# Mutating a minibinder against a Methanomicrobia DNA helicase

The target is a DNA helicase from Methanomicrobia, possibly a single domain of it.

Target sequence: MTETESKWDEKLKRFFKDYYWNEILQLANEYPDQRSLAVDFTDIEKFDRDLSREFLEHPGELISAAEAALKEIDLPVEKNLEQAHVRVIKIPNRIPIRELRSKHLTRFVAIEGMIRKATEVRPRITKAAFQCLRCGHLTIVEQNSFKFEEPFAGCEEETCGKKGPFKVSIEDSTFIDAQKLQIQESPENLKGGSQPQSLEVDSEDDLTGNVTPGDRVIINGVLKSRQRTLKDGKSTFYDLILEANSIERLDKDYDELEISAEEEEQILELSRDPAIYEKIISSIAPSIYGYEDIKEALALQLFSGVVKNLPDGSRTRGDIHMMLVGDPGIAKSQLLRYVVKLSPRGVFASGRSASASGLTAVSYTHLRAHET

Starting binder sequence: SVAAIVEEALRDAKESPEIAEMLARFMPALMRAQSPDGEIKRYGIYQAAELLRMLEIVLAERRRERSQ

The predicted pose of the binder on its target:
């Protein structure tokens, strides 16, 4: 095991120097704002066919070895790429979700589909710093499983060794952003009457927050499984989960997509109907809590509808004032309530008796105050 | 039809956060489809079409669950 890892270490360092030197320099200069090196799988194939095969068959070992090699490359700048990722893209063979089988478990696979669900991004602790309340020593425990784990052997301080009590030191702990996705088979690839299949996806760190429902993507990663839990115990059946290594967006290739002229015209006709926007706002406001993109979409629709080509890039706070001062209506009141909920210091005046100028002033001031 | 899909989605949004989220993203896609910039317009039409495909799937699933 150790000797095998050493074997790949030198090859991977040579691969990086030969194929990705400039990209690694750029990563180092932008680290930690940029934390990932994107590697084209076809470059791995060109460099060493055996390496490319081992990557697909044993991705856990090869990704770890690649990240270790990246960390050990001599850079002309003083940077430590301790948390940097190697993310592999452009896998040539995509596998339909319905064709995933046990032989794909633990392998590196590429899955094409549409994002159906994306959870909120939430921090997950990866290294927990436990402060011993008896001696003050910090014991670092890696959190690699679903269950939160305290130091099994107790405090690491030689003169202590007590098994508690411990307190988690947030300041000394390491966190990573986490998000769950669900990827859906594209409908155009389905036979009539078939239900589309979906696949759960775990994403972390700089992969999070970059996709939303409706996006077409390729998700590359390691296929894993989780034992299915029944009410009375564990099942012999396992659920498939894709551990994402990289996500490629396909929306930039929309010129190649087939949208019927009939569908296009119906979309355009609907877009010209001002009533649709009010109907959507009315339908979603009471049922959507905590969805930041949706709240942004509501605000954008109200302000952009007045300013043609919202892409003028000038989203001044004055635009917000003008939209909020317009004739009061159900949609305007619902937007104001969302603005107040988004601002912890916001104040919502009595909706029916509040003057338009009063509502505008309160909303503008509180939105600006919470910017930082 | 597009109108039929959207009408059903509007009715179901109260009970389905998933549909409500898709409708909320459908709205800016429709606004982009109004853009005088041809590239933004094509992108908006594409996004709307993709969301309609997903809405069809989710609505069909909901219809099956009700009939059970």
């Amino acid at each position: 095991m150790t000797e095998t890892e050493s074997k790949w270490d030198e090859k991977l360092k040579r691969f990086f120097k030969d194929y990705y030197w400039n990209e690694i320099l750029q990563l180092a200069n932008e680290y930690p704002d940029q934390r990932s090196l994107a590697v084209d799988f076809t470059d791995i194939e060109k460099f060493d066919r055996d390496l490319s095969r081992e990557f697909l068959e044993h991705p856990g070992e090869l990704i770890s070895a690649a990240e270790a090699a990246l960390k050990e490359i001599d850079l002309p700048v003083e940077k430590n790429l301790e948390q940097a990722h190697v993310r592999v893209i452009k896998i040539p063979n995509r596998i339909p979700i319905r064709e995933l089988r046990s032989k794909h478990l633990t392998r590196f696979v590429a899955i094409e589909g549409m994002i159906r669900k994306a959870t909120e991004v939430r921090p997950r602790i990866t290294k927990a710093a436990f402060q011993c309340l008896r001696c003050g020593h910090l014991t670092i425990v890696e959190q690699n499983s679903f269950k939160f784990e305290e130091p099994f052997a107790g405090c690491e301080e030689e003169t202590c060794g007590k098994k508690g009590p411990f307190k988690v030191s947030i300041e000394d702990s390491t966190f990573i952003d986490a998000q769950k996705l669900q990827i859906q088979e594209s409908p155009e690839n389905l036979k009539g009457g078939s239900q589309p299949q979906s696949l759960e996806v775990d994403s972390e760190d700089d992969l999070t927050g970059n996709v939303t429902p409706g996006d077409r993507v390729i998700i590359n990663g390691v296929l894993k499984s989780r034992q299915r839990t029944l009410k009375d115990g564990k099942s012999t059946f396992y659920d498939l989960i894709l551990e994402a290594n990289s996500i490629e967006r396909l929306d930039k290739d929309y010129d190649e997509l087939e949208i019927s002229a009939e569908e296009e015209e119906q979309i355009l006709e609907l877009s010209r109907d001002p009533a649709i926007y009010e109907k959507i706002i009315s339908s979603i406001a009471p049922s959507i809590y905590g969805y930041e993109d949706i709240k942004e979409a509501l605000a954008l629709q109200l302000f952009s509808g007045v300013v043609k080509n919202l892409p003028d890039g000038s989203r001044t706070r004055g635009d917000i004032h003008m939209m909020l001062v317009g004739d009061p209506g159900i949609a305007k009141s619902q937007l104001l309530r969302y603005v107040v909920k988004l601002s912890p210091r916001g104040v919502f005046a009595s909706g029916r008796s509040a003057s338009a100028s009063g509502l505008t002033a309160v909303s503008y001031t509180h939105l600006r105050a919470h910017e930082t | 039809s597009v109108a039929a899909i959207v009408e059903e989605a509007l009715r179901d949004a109260k009970e389905s956060p998933e549909i409500a989220e898709m409708l909320a993203r459908f709205m800016p896609a429709l606004m982009r489809a109004q853009s005088p910039d041809g590239e933004i317009k094509r992108y908006g039409i594409y996004q709307a079409a993709e969301l309609l495909r997903m809405l069809e799937i989710v609505l069909a699933e909901r219809r099956r669950e009700r009939s059970q």

All structures and binding changes described here are computed predictions, not measurements.

## 1. Glu21→Tyr and Glu50→Arg

The net result of binder mutations Glu21→Tyr and Glu50→Arg is essentially unchanged predicted binding, so the starting design remains the incumbent. On helix 2, Tyr21 keeps the glutamate's contacts with target Pro213 and Ile294 and adds Asp293. On helix 3, Arg50 removes a negative charge near target Glu188 and hydrogen-bonds to the backbone of target Gly214. The loss of a salt bridge between binder Arg42 and target Asp255 may offset these gains.

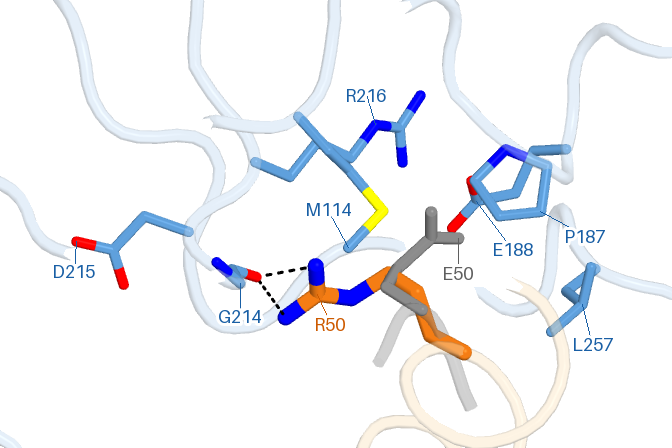
Glu50→Arg, with the old side chain in gray, the new one in orange, and target residues including Glu188, Gly214 and Arg216 in blue. Throughout, dashed lines are the polar contacts of just the one model drawn; only those that persist from model to model count as bonds in the text.

## 2. Lys14→Arg, Lys41→Met and Arg42→Lys

Against the target, the design with Lys14→Arg, Lys41→Met and Arg42→Lys is predicted to perform on par with the incumbent, and is not kept. Originally, Lys14 grazes target Ser283 and Ser287, Lys41 rests on target Leu268, and Arg42 engages target Tyr254 and Asp255. None of the replacements holds a steady contact, which suggests that these interactions contribute little.

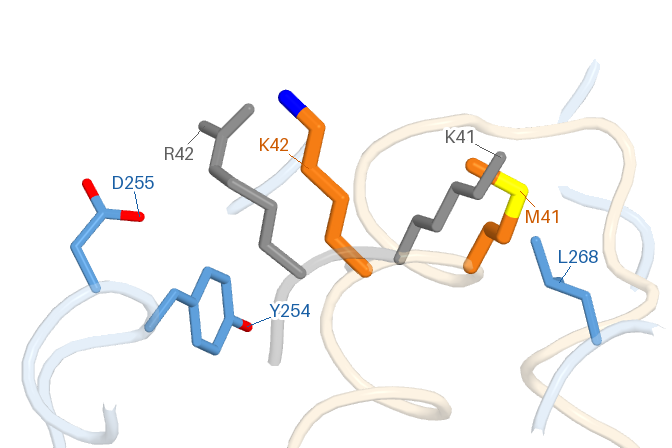
Arg42→Lys and Lys41→Met, with target Tyr254, Asp255 and Leu268.

## 3. Glu18→Gln, Glu21→Tyr and Glu39→Arg

The modelled interface with Glu18→Gln, Glu21→Tyr and Glu39→Arg is about equal to that of the incumbent, which stays. The binder shifts, and neutral Gln18 gives up the glutamate's salt bridge to target Arg116. Tyr21 retains target Pro213 but not Ile294, while Arg39 loses a marginal contact with target Tyr254. The charge at binder position 18 appears dispensable here.

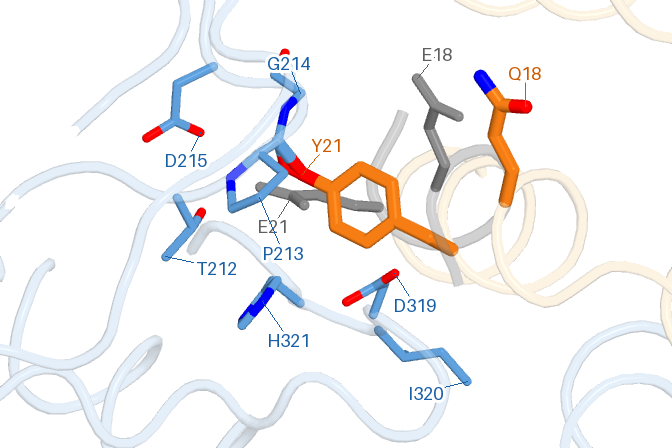
Glu21→Tyr and Glu18→Gln, with target residues including Thr212, Pro213 and Asp215.

## 4. Glu18→Tyr, Ala48→Asn and Glu50→Asn

Overall, Glu18→Tyr, Ala48→Asn and Glu50→Asn give far poorer predicted binding and are dropped. In the incumbent, Glu18 pairs with target Arg116, Ala48 sits against target Ile267, and Glu50 lies on target Met114 and Arg216. The variant cannot be placed reliably, so its contacts are unknown. A larger, polar asparagine may suit target Ile267 poorly, but no mutation is tested alone.

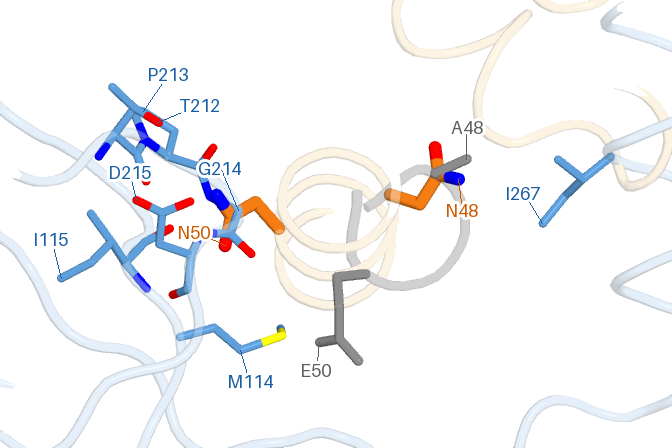
Glu50→Asn and Ala48→Asn overlaid on the incumbent's pose, with target residues including Met114, Gly214 and Ile267.

## 5. Glu7→Tyr and Glu18→Leu

The Glu7→Tyr and Glu18→Leu design is predicted to perform far worse than the incumbent and is discarded. It too lacks a reliable bound position. Glu7, on helix 1, originally only brushes target Lys279, whereas Glu18 contacts target Arg116 and Lys117. Since glutamine is tolerated at position 18, this basic patch may prefer a flexible polar partner to leucine or tyrosine, although accompanying mutations cloud each comparison.

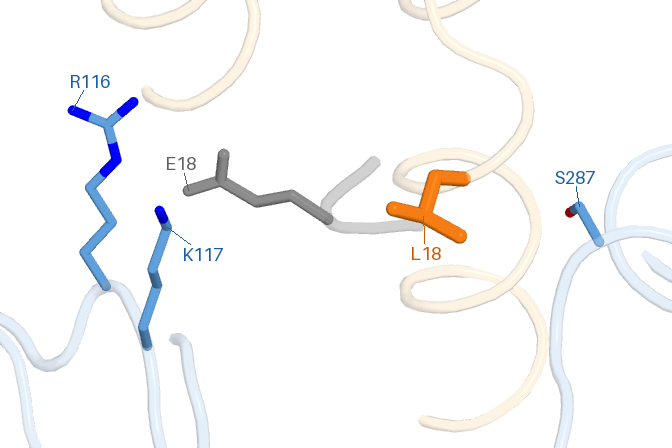
Glu18→Leu overlaid on the incumbent's pose, with target Arg116, Lys117 and Ser287.

## 6. Tyr46→Arg and Met54→Phe

The computed interface for Tyr46→Arg and Met54→Phe roughly matches that of the incumbent, which is retained. In a shifted pose, Arg46 trades the tyrosine's packing against target Tyr254 and Leu257 for a salt bridge to target Asp255. Phe54 keeps target Met114 and Arg116 and exchanges Gln184 for Pro213 and Gly214. Binder helix 2 also sheds contacts, so gains and losses plausibly cancel.

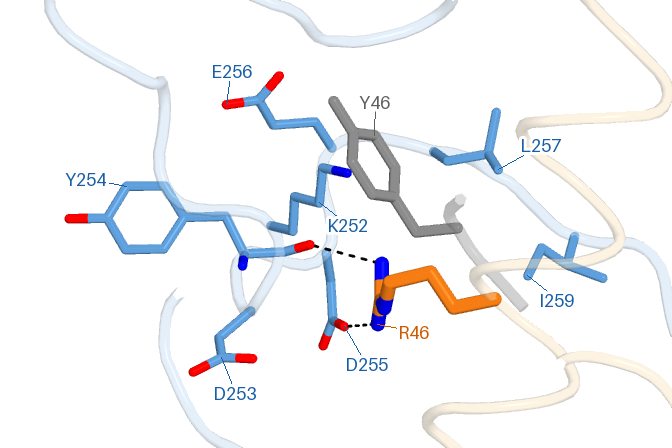
Tyr46→Arg, with target residues including Tyr254, Asp255 and Ile259.

## 7. Glu21→Gln and Met31→Leu

On balance, Glu21→Gln and Met31→Leu leave predicted binding about the same and are not adopted. Gln21 loses the glutamate's packing against target Ile294 and only skims Pro213. Leu31 preserves the methionine's contact with target Tyr277 and adds Gln301, consistent with either nonpolar side chain suiting that aromatic ring.

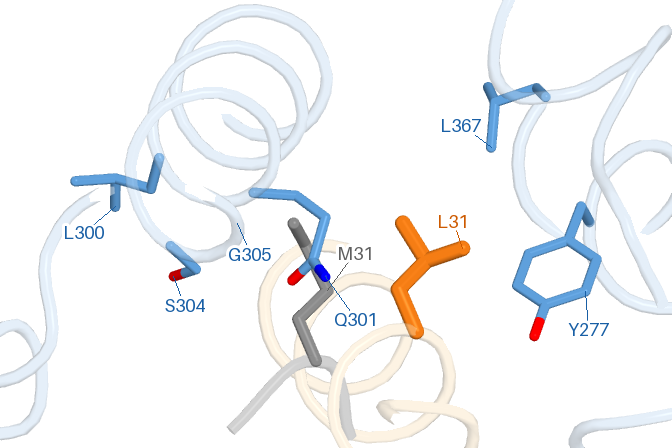
Met31→Leu, with target residues including Tyr277 and Gln301.

## 8. Met22→Tyr and Leu51→Ser

Against the target, the Met22→Tyr and Leu51→Ser design is expected to perform about as well as the incumbent, which stays. Where Met22 lightly touches target Arg116, Tyr22 hydrogen-bonds to that residue's backbone. The shorter Ser51 loses the leucine's faint contacts with target Pro213 and Gly214. The added hydrogen bond brings no evident net benefit.

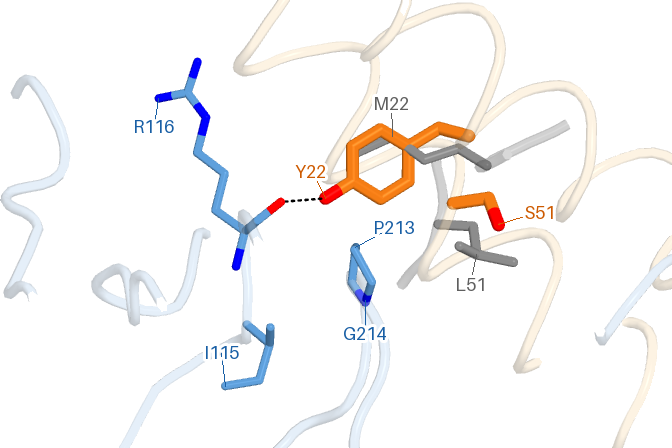
Met22→Tyr and Leu51→Ser, with target Ile115, Arg116, Pro213 and Gly214.

## 9. Glu21→Tyr, Tyr46→Gly and Met54→Phe

The modelled interface with Glu21→Tyr, Tyr46→Gly and Met54→Phe is better than the incumbent's, and all three mutations carry forward. Tyr21 adds target Thr212 and Asp293 to the glutamate's contacts. Phe54 keeps target Met114 and Gln184 and trades Arg116 for Ser186 and Pro187. Gly46 largely withdraws from target Tyr254, Leu257 and Ile259, while binder Gln47 and Glu50 pick up contacts with that tyrosine.

Tyr21 and Phe54 each appear earlier without a gain. Removing the ring at position 46 may let helix 3 settle differently, but the improvement can be assigned only to the combination.

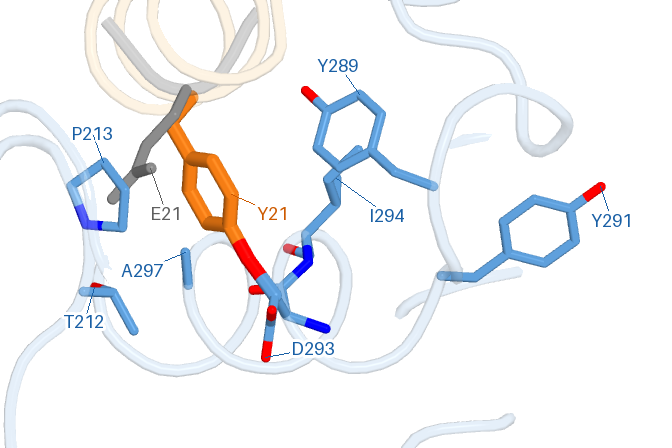
Glu21→Tyr, with target residues including Thr212, Pro213, Asp293 and Ile294.

## 10. Leu23→Ile, Arg25→Thr and Arg53→Lys

The net result of Leu23→Ile, Arg25→Thr and Arg53→Lys is poorer predicted binding, so design 9 remains the incumbent. Ile23 loses the leucine's packing against target Ile284. Thr25 gives up hydrogen bonds to target Thr212 and Pro213 and a salt bridge to Asp215. Lys53 still touches target Pro187 but loses the salt bridge to Glu263 and the hydrogen bond to the Glu258 backbone. Lysine keeps the charge, so those bonds may need arginine's reach and broad guanidinium group. Any of these losses could contribute.

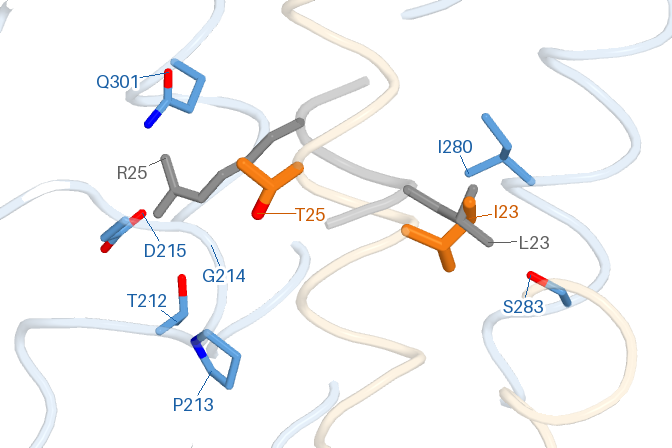
Arg25→Thr and Leu23→Ile, with target residues including Pro213, Asp215 and Ile280.

## 11. Glu39→Asp, Glu50→Gln and Val58→Ile

The design with Glu39→Asp, Glu50→Gln and Val58→Ile is predicted to perform on par with the incumbent and is set aside. Position 39 has no stable contact before or after, and Ile58 touches target Arg116 less than valine does. Gln50 avoids repulsion from target Glu188 and hydrogen-bonds to the target Gly214 backbone, but forfeits a salt bridge to target Arg216, possibly an even trade.

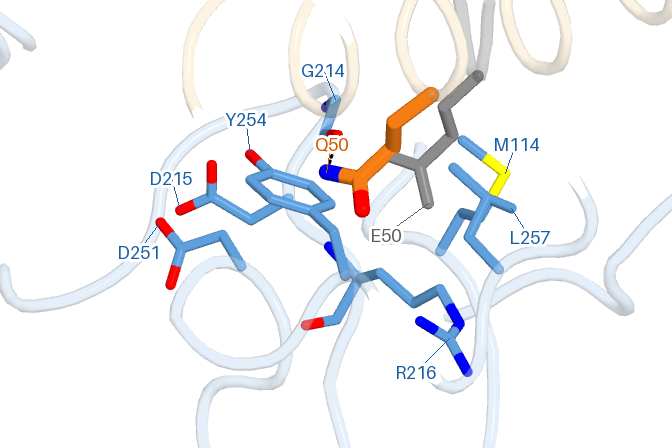
Glu50→Gln, with target residues including Gly214, Arg216 and Tyr254.

## 12. Arg25→Asn and Glu50→Arg

The computed interface for Arg25→Asn and Glu50→Arg is far better than the incumbent's, and this design takes its place. Asn25 gives up the arginine's polar network and simply rests on target Pro213. Arg50 loses the glutamate's bonds to target Arg216 and Tyr254, along with its repulsion from Glu188. It lies along target Met114 and Arg216, hydrogen-bonds to the Gly214 backbone and forms a salt bridge with Glu258. As the pose shifts, binder Tyr21 reaches target Lys117 and the Ala118 backbone.

Arg50 brings no gain in design 1, where that salt bridge is absent. Its value probably depends on the pose, which Asn25 and the mutations from design 9 may permit.

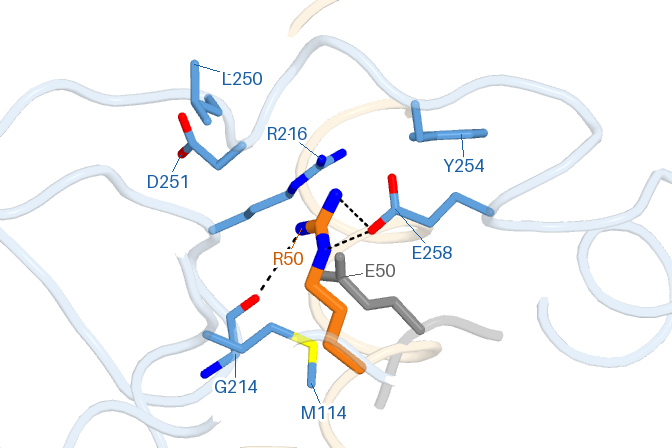
Glu50→Arg, with target residues including Met114, Gly214, Arg216 and Glu258.

## 13. Lys14→Glu, Ile40→Gln and Arg50→Leu

Taken together, Lys14→Glu, Ile40→Gln and Arg50→Leu give far poorer predicted binding, and design 12 stands. Position 14 still touches target Pro286, and position 40 remains without steady contact. Leu50 packs against target Met114, Pro187 and Tyr254, among others, but cannot form the arginine's polar bonds. Binder Tyr21 also loses target Lys117 and Ala118. Position 50 is the likeliest cause, although the other mutations, including a charge reversal, cannot be excluded.

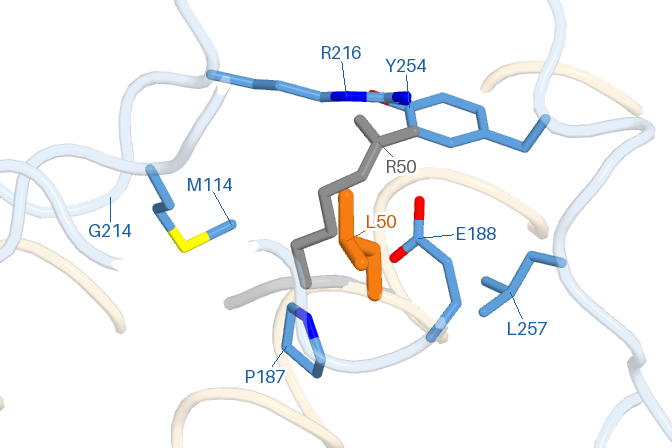
Arg50→Leu, with target residues including Met114, Pro187, Arg216 and Tyr254.

## 14. Met27→Trp, Met31→Leu and Phe54→Ala

Against the target, the design with Met27→Trp, Met31→Leu and Phe54→Ala is predicted to perform far worse than the incumbent and is not kept. The pose shifts, and bulky Trp27 keeps target Tyr277 and Ile280 but exchanges Ile281 and Tyr338 for Leu298. Ala54 loses nearly all of the phenylalanine's packing across target Met114, Ile115, Arg116 and Gln184. Leu31 makes the same contacts as in design 7, where it is tolerated, pointing to crowding at position 27, a gap at position 54, or both.

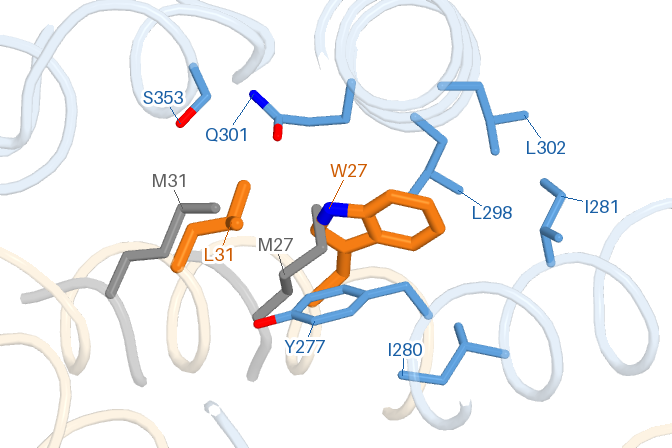
Met27→Trp and Met31→Leu, with target residues including Tyr277, Ile280, Ile281 and Gln301.

## What the predictions favor

The best design overall is design 12, predicted to bind far better than the start. It carries Glu21→Tyr, Arg25→Asn, Tyr46→Gly, Glu50→Arg and Met54→Phe.

Final binder sequence: SVAAIVEEALRDAKESPEIAYMLANFMPALMRAQSPDGEIKRYGIGQAARLLRFLEIVLAERRRERSQ

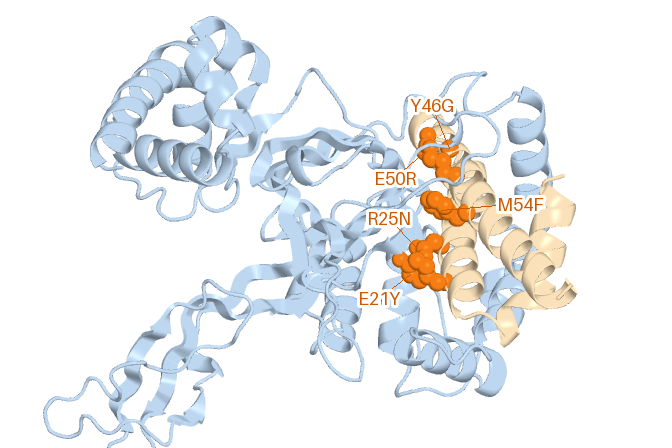
The final complex, with the target in pale blue, the binder in pale orange, and side chains that differ from the start as orange spheres.

The predictions favor a nonpolar binder face against the target's helices. Binder Val2, Val6, Leu10, Leu23, Phe26, Met27, Leu30, Ala48 and Leu52 cover a surface that includes target Ile267, Leu270, Tyr277, Ile280 and Ile284. Most are never varied, so their role is inferred from contacts.

Against the target's strands and loops, the favored binder combines aromatic packing with long polar side chains. Tyr21 and Phe54 supply the rings, Arg50 and Arg53 pair with target Glu258 and Glu263 while bonding to target backbone, and glutamate or glutamine suits position 18. Gly46 and Asn25, both smaller than the residues they replace, accompany the gains, each of which arises in combination.

The predictions disfavor designs with leucine or tyrosine at binder position 18, tryptophan at 27, asparagine at 48, leucine or asparagine at 50, or alanine at 54, as well as the combination of Ile23, Thr25 and Lys53. Each appears alongside other mutations, so these are choices to avoid provisionally, with no single one shown to be the cause.